# Nanobody variants against ribosome-binding factor A

This site on ribosome-binding factor A from Bacteroidota posed a problem of mixed chemistry. Serine-rich strands lay beside a helix bearing both hydrophobic and charged side chains, with an acidic loop leading into it. A binder had to cover the nonpolar surface while supplying partners for the polar groups it cut off from water.

Target sequence: MQEGKRQKQVAGLIQEEVNDVFRRLGMSMMDGGMVSVSSVKITPDLLEARIYLSFFQVADPKATMKKINERAWEIKRDLAARIKTQVRRMPELRFFYDDTLDHVFKMENIFDQIKKDDEAREQGEGTNEEGEKENT

Starting nanobody (VHH, 117 residues): QLQLVESGGGLVQAGGSLRLSCTASGSTYLMGWFRQGPGKEREFVAVIFVGGGGTYYVDSVKGRFTISRDNAKNTLYLQMNSLKSEDTAVYYCAAVEYNGGEHYLYWGKGTRVTVSS

In silico complex, binder last:
């Protein structure tokens, strides 16, 4: 699905400001780990902003997402104040979990295990694996 | 197939600075750096979400290393300041392509950083 120019413009504006909103509200460090925005998408009608959140070293992403949703009104208030001169109406915010880092660390661990196994089993033949794929 | 080319490694004295670069041959969703020191396992160093700009760092490099990206050049950077002997490692560029609901993880061949005391 391709975004129109206005969708990209509004998404970019929100993306520029929202990480700082999280930081100033003390929400960039939650439940022993870190929180950041991985991407922002705007619906074609410009009424909804979908904010994807990445967690690092957070044991229970579901619990952390719940805490974020309970404070969504603070995020909307502060974000609106930052962008009010550039949008006529503040879009509704929806927060989603981004599991990209989970896949990165999972695939990195699998790749290391395969390489170690090959080195332990074979003599004189190296690995030449360069890429891996992971379904979501 | 996405290709990643690292550069910028070298020999530097403790307390010095170095900037690593990694150029990607195509679009990416996430890019980052991992490193493997002598006799050690590969460890995470830093990542950046290309679209969102969010970053994460391992604790040992916070405040000293800065990950950034030049979108026009499709190039990832790692600015390494206040280098310590413990930072000696081969640094690997990593990237994730997200296409059709699938994550595709790619690695560069690495660039060596040696920090002398």
């Amino acid at each position: 699905m391709q975004e129109g120019k206005r969708q990209k413009q509004v998404a970019g504006l929100i993306q520029e400001e929202v990480n700082d909103v999280f930081r100033r509200l003390g929400m960039s460090m939650m439940d022993g780990g870190m929180v950041s925005v991985s991407s922002v998408k705007i619906t074609p009608d410009l009424l909804e902003a979908r904010i994807y959140l990445s967690f690092f070293q957070v044991a229970d992403p579901k619990a952390t997402m719940k805490k974020i949703n309970e404070r969504a009104w603070e995020i909307k208030r502060d974000l609106a104040a930052r962008i009010k001169t550039q949008v006529r109406r503040m879009p509704e915010l929806r927060f989603f979990y981004d599991d990209t880092l989970d896949h990165v660390f999972k695939m990195e661990n699998i790749f290391d295990q395969i390489k170690k196994d090959d080195e332990a089993r074979e003599q004189g033949e190296g690995t030449n694996e360069e890429g891996e794929k992971e379904n979501t | 197939q996405l290709q990643l080319v690292e550069s910028g490694g070298g020999l530097v004295q403790a307390g010095g600075s170095l900037r690593l670069s990694c150029t990607a041959s195509g679009s990416t969703y996430l890019m980052g750096w991992f490193r493997q020191g002598p006799g050690k396992e590969r460890e995470f160093v830093a990542v950046i979400f290309v679209g969102g700009g969010g970053t994460y760092y391992v604790d040992s490099v916070k405040g000293r290393f800065t990950i950034s990206r030049d979108n026009a050049k499709n190039t990832l950077y790692l600015q390494m300041n206040s280098l310590k002997s413990e930072d000696t490692a081969v640094y690997y560029c990593a990237a994730v392509e997200y296409n059709g609901g699938e994550h595709y993880l790619y690695w560069g061949k690495g660039t060596r950083v040696t920090v002398s005391s």

All structures and effects on binding described here were computed, so they are plausible estimates rather than measurements. Residues are numbered sequentially along each chain, without an antibody numbering scheme. Each candidate was made from, and compared with, the best design up to that point, called the parent sequence.

## The glycine-rich loop beside the strands

With G52→R + G54→Y, the nanobody was a far poorer predicted binder. The backbone of its G52 had hydrogen-bonded to target N19 and to the backbone of S38, while its G54 grazed target S36 and V37. The candidate could not be placed reliably on the target. Two bulky side chains may have crowded this close approach, although their effects could not be separated.

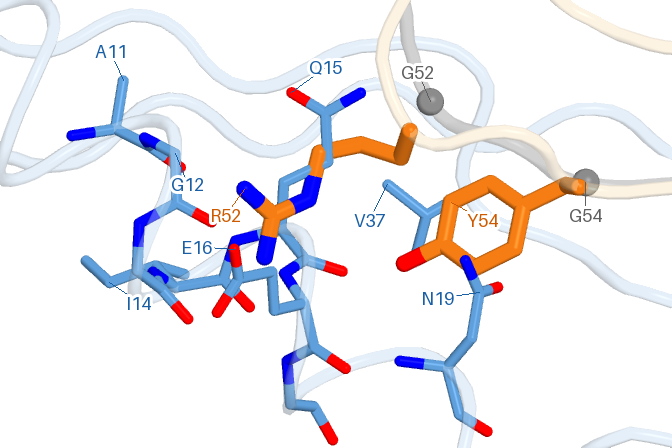
G52→R + G54→Y laid onto the parent's pose, with old side chains in gray, new ones in orange and target residues, including Q15, N19 and V37, in blue. Each close-up shows one of several predicted models, with close polar atoms joined by dashes; the description keeps to bonds found in a majority of the models.

G52→A left predicted binding about the same and was not kept. The pose shifted, and the glycine's bonds to target N19 and S38 gave way to a backbone hydrogen bond with R23 and packing against S36. Binder F49 also reached target F56. A methyl group apparently fitted here by trading one set of contacts for another.

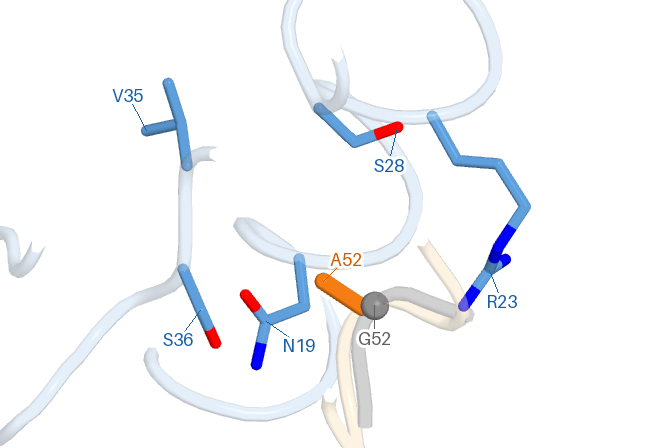
G52→A near target N19, R23 and S36, with the parent laid onto the new pose.

## The long loop over the helix

The predicted effect of H103→N + L105→Y was strongly negative. Binder H103 had hydrogen-bonded to target T100 and rested against both T100 and the target's own H103, while binder L105 lay against target M107. No dependable pose emerged for the candidate. Asparagine offers less packing surface than histidine, and tyrosine needs more room than leucine, so either could have spoiled the fit.

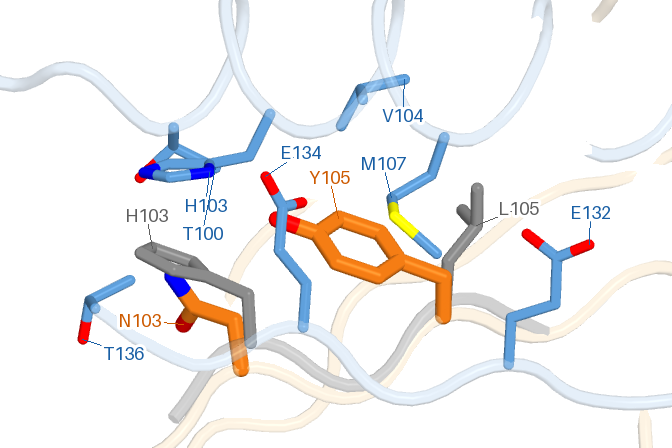
H103→N + L105→Y laid onto the parent's pose, near target T100, H103, V104 and M107.

G101→T gave a better predicted binder and entered the parent sequence. Neither the glycine nor the threonine held a steady contact with the target, so direct contacts did not explain the gain. The pose did shift, and replacing a flexible glycine with a branched residue may have changed the shapes open to the loop.

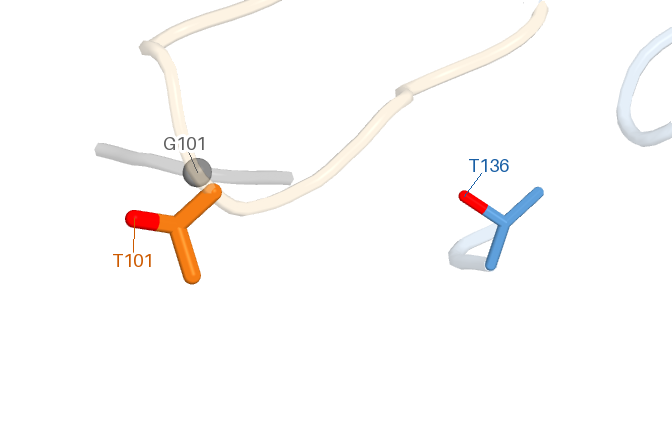
G101→T, shown with target T136.

## Around target S38

Y29→Q had a large negative effect on predicted binding. Binder Y29 had hydrogen-bonded to target S38, S39 and D98 and packed against S39 and T100, linking a strand to the start of the helix. With glutamine, the arrangement of the complex became uncertain. Glutamine can also form hydrogen bonds, which suggested that the reach and rigid ring of tyrosine mattered as well.

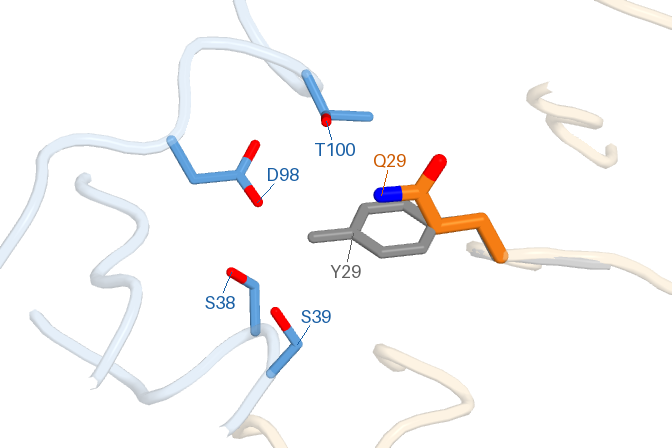
Y29→Q laid onto the parent's pose, near target S38, S39, D98 and T100.

The G51→L candidate was a much poorer predicted binder. Binder G51 had made a backbone hydrogen bond to target Q15, and the leucine version found no convincing placement. The position may have lacked room for leucine, or needed a backbone conformation that glycine adopts more easily.

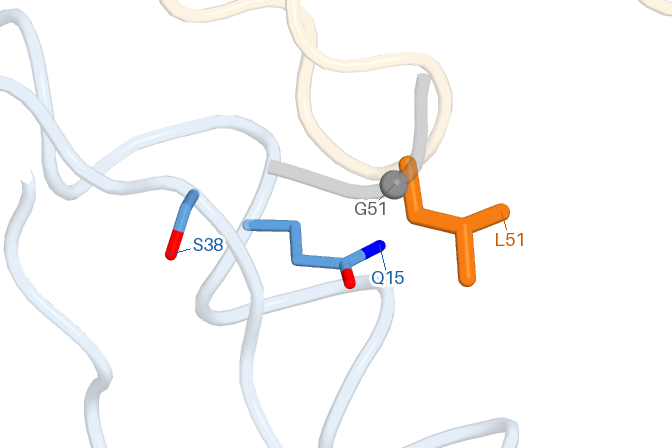
G51→L laid onto the parent's pose, near target Q15 and S38.

For G52→S + H103→F, the predicted effect was sharply negative. In the parent sequence, G52 bonded to target N19 and S38, while binder H103 bonded to target T100 and the T136 backbone and packed against target T100 and H103. The candidate had no trustworthy pose. Phenylalanine keeps a ring but lacks the hydrogen-bonding nitrogens of histidine, a possible cause that could not be separated from the serine's effect.

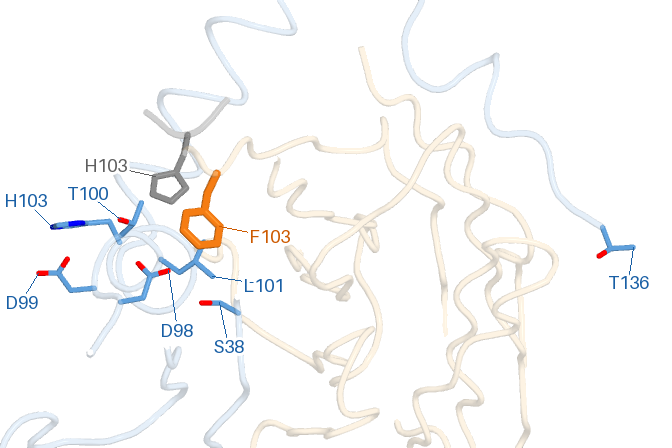
H103→F in the binder, with target residues including T100, H103 and T136.

G52→V produced a poorer predicted binder. The nanobody took a different pose, in which valine lay against target N19, S28 and S36 without the glycine's backbone bonds to N19 and S38. Since alanine had been tolerated, the larger, branched side chain probably demanded more rearrangement than its packing repaid.

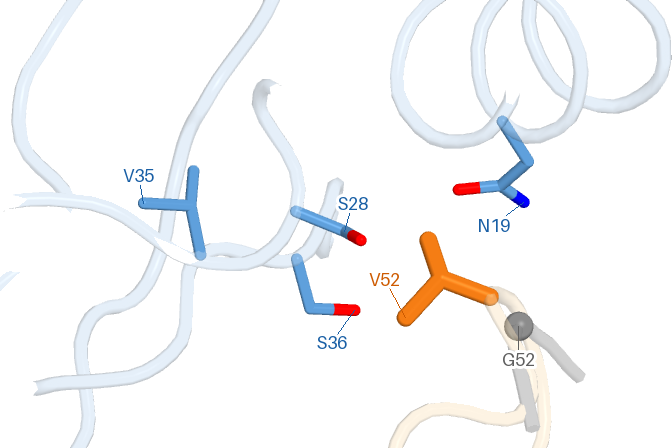
G52→V near target N19, S28, V35 and S36, with the parent laid onto the new pose.

## The start of the helix

Y29→I + L30→H made the nanobody a far poorer predicted binder. Both original residues had packed against target T100, and the tyrosine had also bonded to target S38, S39 and D98. The new complex was too uncertain for its contacts to be read. Isoleucine has no hydroxyl, and histidine brings polarity where leucine had none, so either or both may have been responsible.

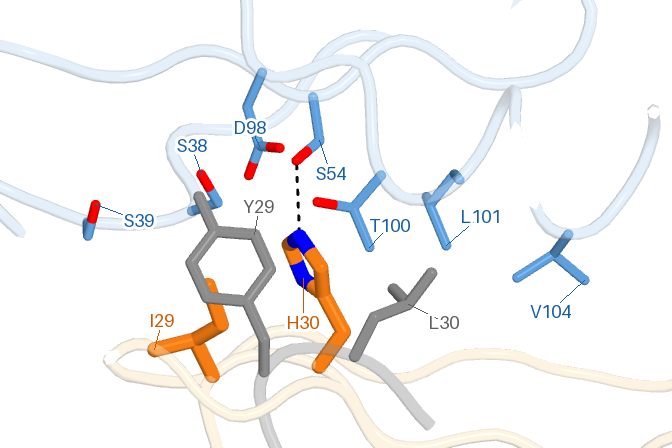
Y29→I + L30→H, with target residues including S38, S39, D98 and T100.

N99→P had a positive predicted effect and was carried forward. The asparagine had made no lasting target contact, and the proline only brushed target T100, but the interface changed elsewhere. Binder L30 gained packing against target L101, binder R42 reached target F111, and the backbone of binder G100 bonded to target T100. Hydrogen bonds were lost from binder G51, G52 and H103 to target Q15, S38 and T100, respectively. Proline restricts the backbone and may have held the long loop in a shape better suited to the helix.

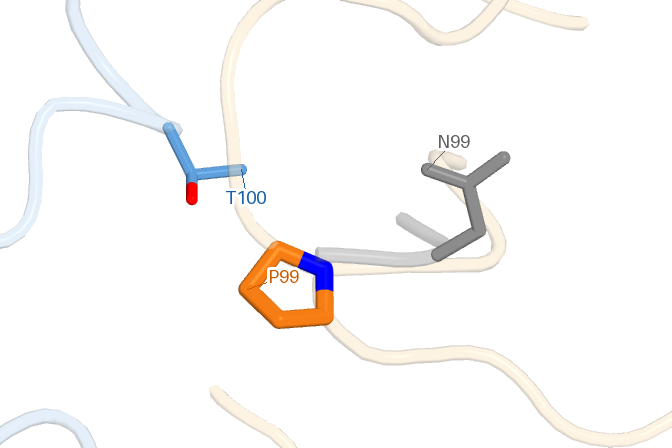
N99→P near target T100, with the parent laid onto the new pose.

## The strand from target S36 to S38

G52→A + G54→V yielded a better predicted binder, which became the parent sequence. By this stage binder G52 had no steady target contact, and binder G54 only skimmed target N19, S36 and V37. The alanine now packed against target S38 and the valine against target S36. In exchange, binder Y29 lost its bond to target S39, and binder Y56 lost its packing against target S36 and its bond to that residue's backbone. Small nonpolar side chains seemed to fill space over the serines, though neither mutation could be credited alone.

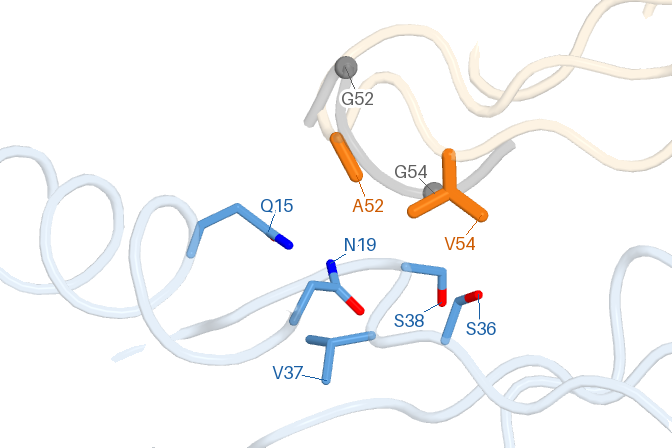
G52→A + G54→V, with target Q15, N19, S36, V37 and S38.

## The junction at target D98 and T100, and its surroundings

The predicted effect of Y29→T was strongly negative. Tyrosine had bonded to target S38 and D98 and lain against T100, whereas threonine hardly reached T100. The long loop changed too: binder G100 lost its bond to target T100, and binder H103 replaced binder T101 in packing against target H103. A hydroxyl on so short a side chain apparently could not span the junction.

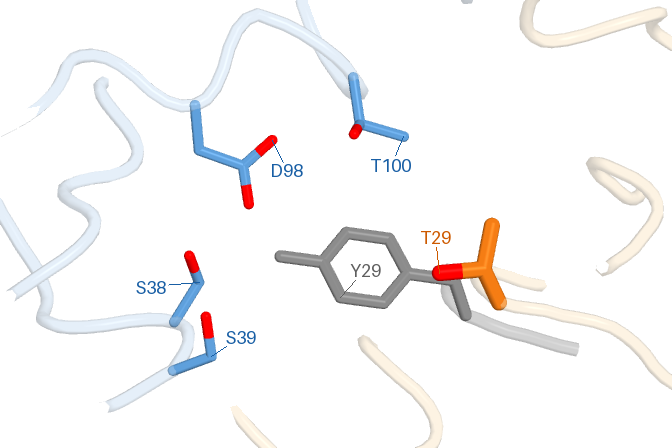
Y29→T, with target S38, S39, D98 and T100.

With Y29→I + A52→G, the candidate was a much poorer predicted binder. Isoleucine made neither of the tyrosine's hydrogen bonds and only grazed target T100, while glycine gave up the alanine's packing against target S38. The long loop's contacts changed as they had with Y29→T, and binder W107 lost its packing against target F111. That resemblance pointed toward position 29, without excluding a cost at position 52.

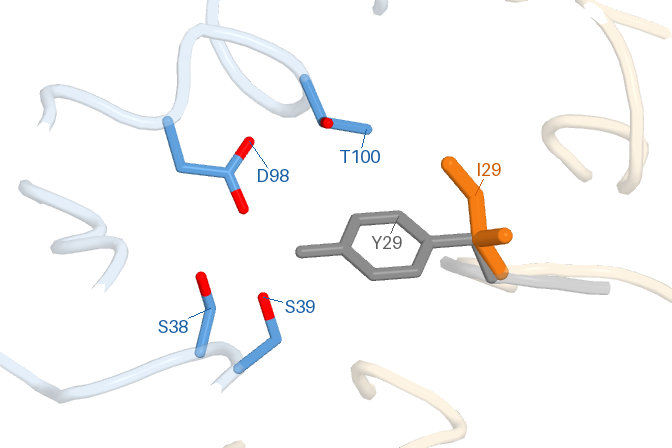
Y29→I, with target S38, S39, D98 and T100.

L30→N + Y104→I had a large negative predicted effect. Binder L30 had nestled against target T100, L101 and V104, whereas binder Y104 had only a marginal contact with target K133. No reliable complex was obtained. Placing a polar amide against that largely hydrophobic patch seemed the likelier cause, although it was not tested alone.

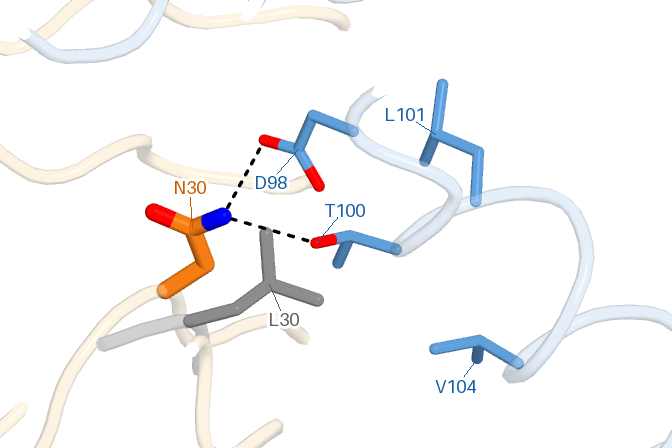
L30→N, with target D98, T100, L101 and V104.

V54→G + Y104→M resulted in a poorer predicted binder. The valine's packing against target S36 dwindled to faint contacts with S36 and V37, and methionine lost the tyrosine's light touch on target K133. Binder A52 gained contacts with target Q15 and V37, and binder Y56 regained its bond to the target S36 backbone. However, binder L30 and R42 lost packing against target V104 and E108, respectively. The result was consistent with a useful role for valine, but did not isolate it.

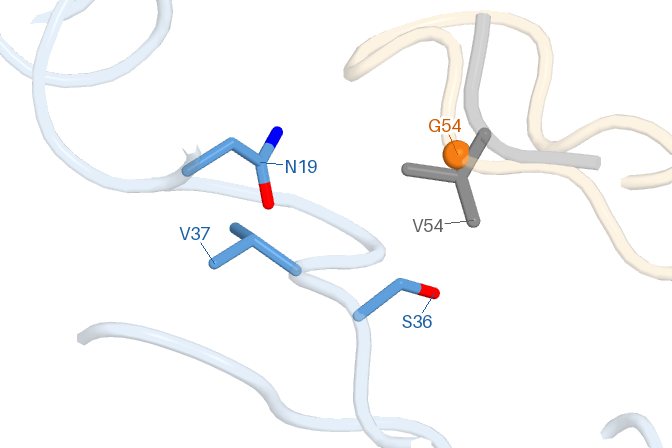
V54→G, with target N19, S36 and V37.

For Y29→R + Y104→W, the predicted effect was heavily negative. Arginine formed a salt bridge with target D98 and a hydrogen bond with T100, but lacked the tyrosine's bond to S38 and its packing against T100. Tryptophan found no steady partner. Binder A52, V96 and H103 gained some packing, while binder L30, G100 and T101 lost contacts with target V104, T100 and H103, respectively. Pairing with the charge of D98 was apparently not enough to offset these changes.

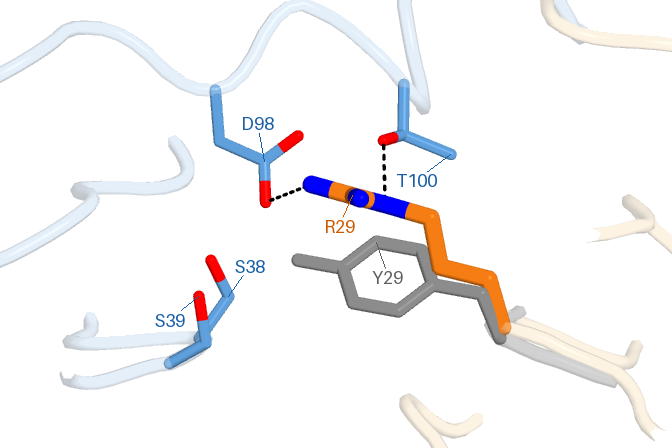
Y29→R, with target S38, S39, D98 and T100.

Y29→N gave a far poorer predicted binder. Asparagine hydrogen-bonded to target T100 but did not replace the bonds to S38 and D98. Binder V96 and H103 gained packing, yet binder G100 again lost its bond to target T100, and binder T101 its packing against target H103. As with glutamine and threonine, polarity alone seemed an inadequate substitute for tyrosine.

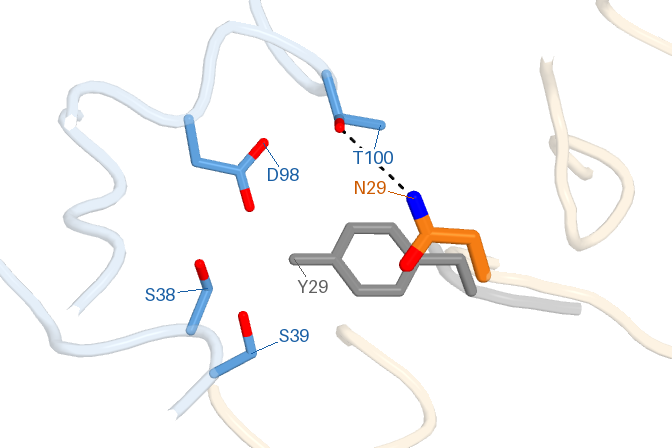
Y29→N, with target S38, S39, D98 and T100.

## The whole interface

The best design carried G52→A + G54→V + N99→P + G101→T. It was a far better predicted binder than the starting nanobody, and its interface was modelled with confidence.

Its sequence: QLQLVESGGGLVQAGGSLRLSCTASGSTYLMGWFRQGPGKEREFVAVIFVGAGVTYYVDSVKGRFTISRDNAKNTLYLQMNSLKSEDTAVYYCAAVEYPGTEHYLYWGKGTRVTVSS

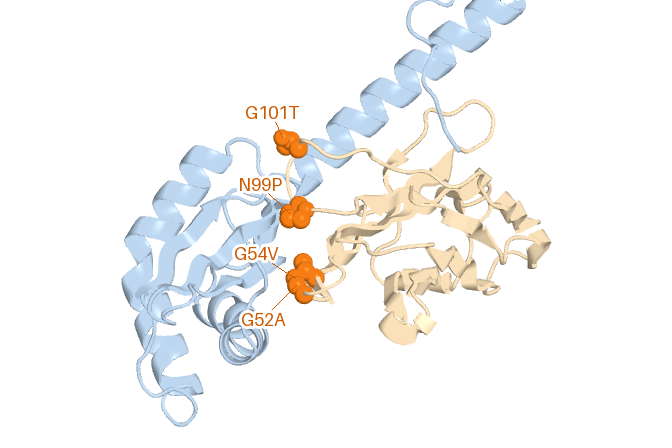
The whole final complex, with the target in pale blue, the binder in pale orange and side chains that differ from the start as orange spheres.

The predictions most clearly favored tyrosine at binder position 29, where it bonded to target S38 and D98 and lay against T100. Along the helix, the favored design used hydrophobic side chains: binder L30, F34, F44, V47, L105 and W107 together covered target L101, V104, F105, M107 and F111. Binder R42 and E41 added salt bridges to target E108 and K116. On the strands, the aromatic binder residues F49 and Y56 packed around target S54, with Y56 also bonding to target S36 and S54. Most of these supporting positions were never varied, so their roles rested on modelled contacts.

In the binder's loops, the predictions favored glycine at 51, alanine at 52 paired with valine at 54, and proline at 99 with threonine at 101. In the best design, that threonine contacted target D99 and H103. The predictions argued against replacing Y29, even with another polar residue, and against leucine at 51 or valine at 52. On the weaker evidence of paired mutations, they also disfavored very bulky residues at 52 and 54, polar residues at 30, and the replacements tried for binder H103 and L105.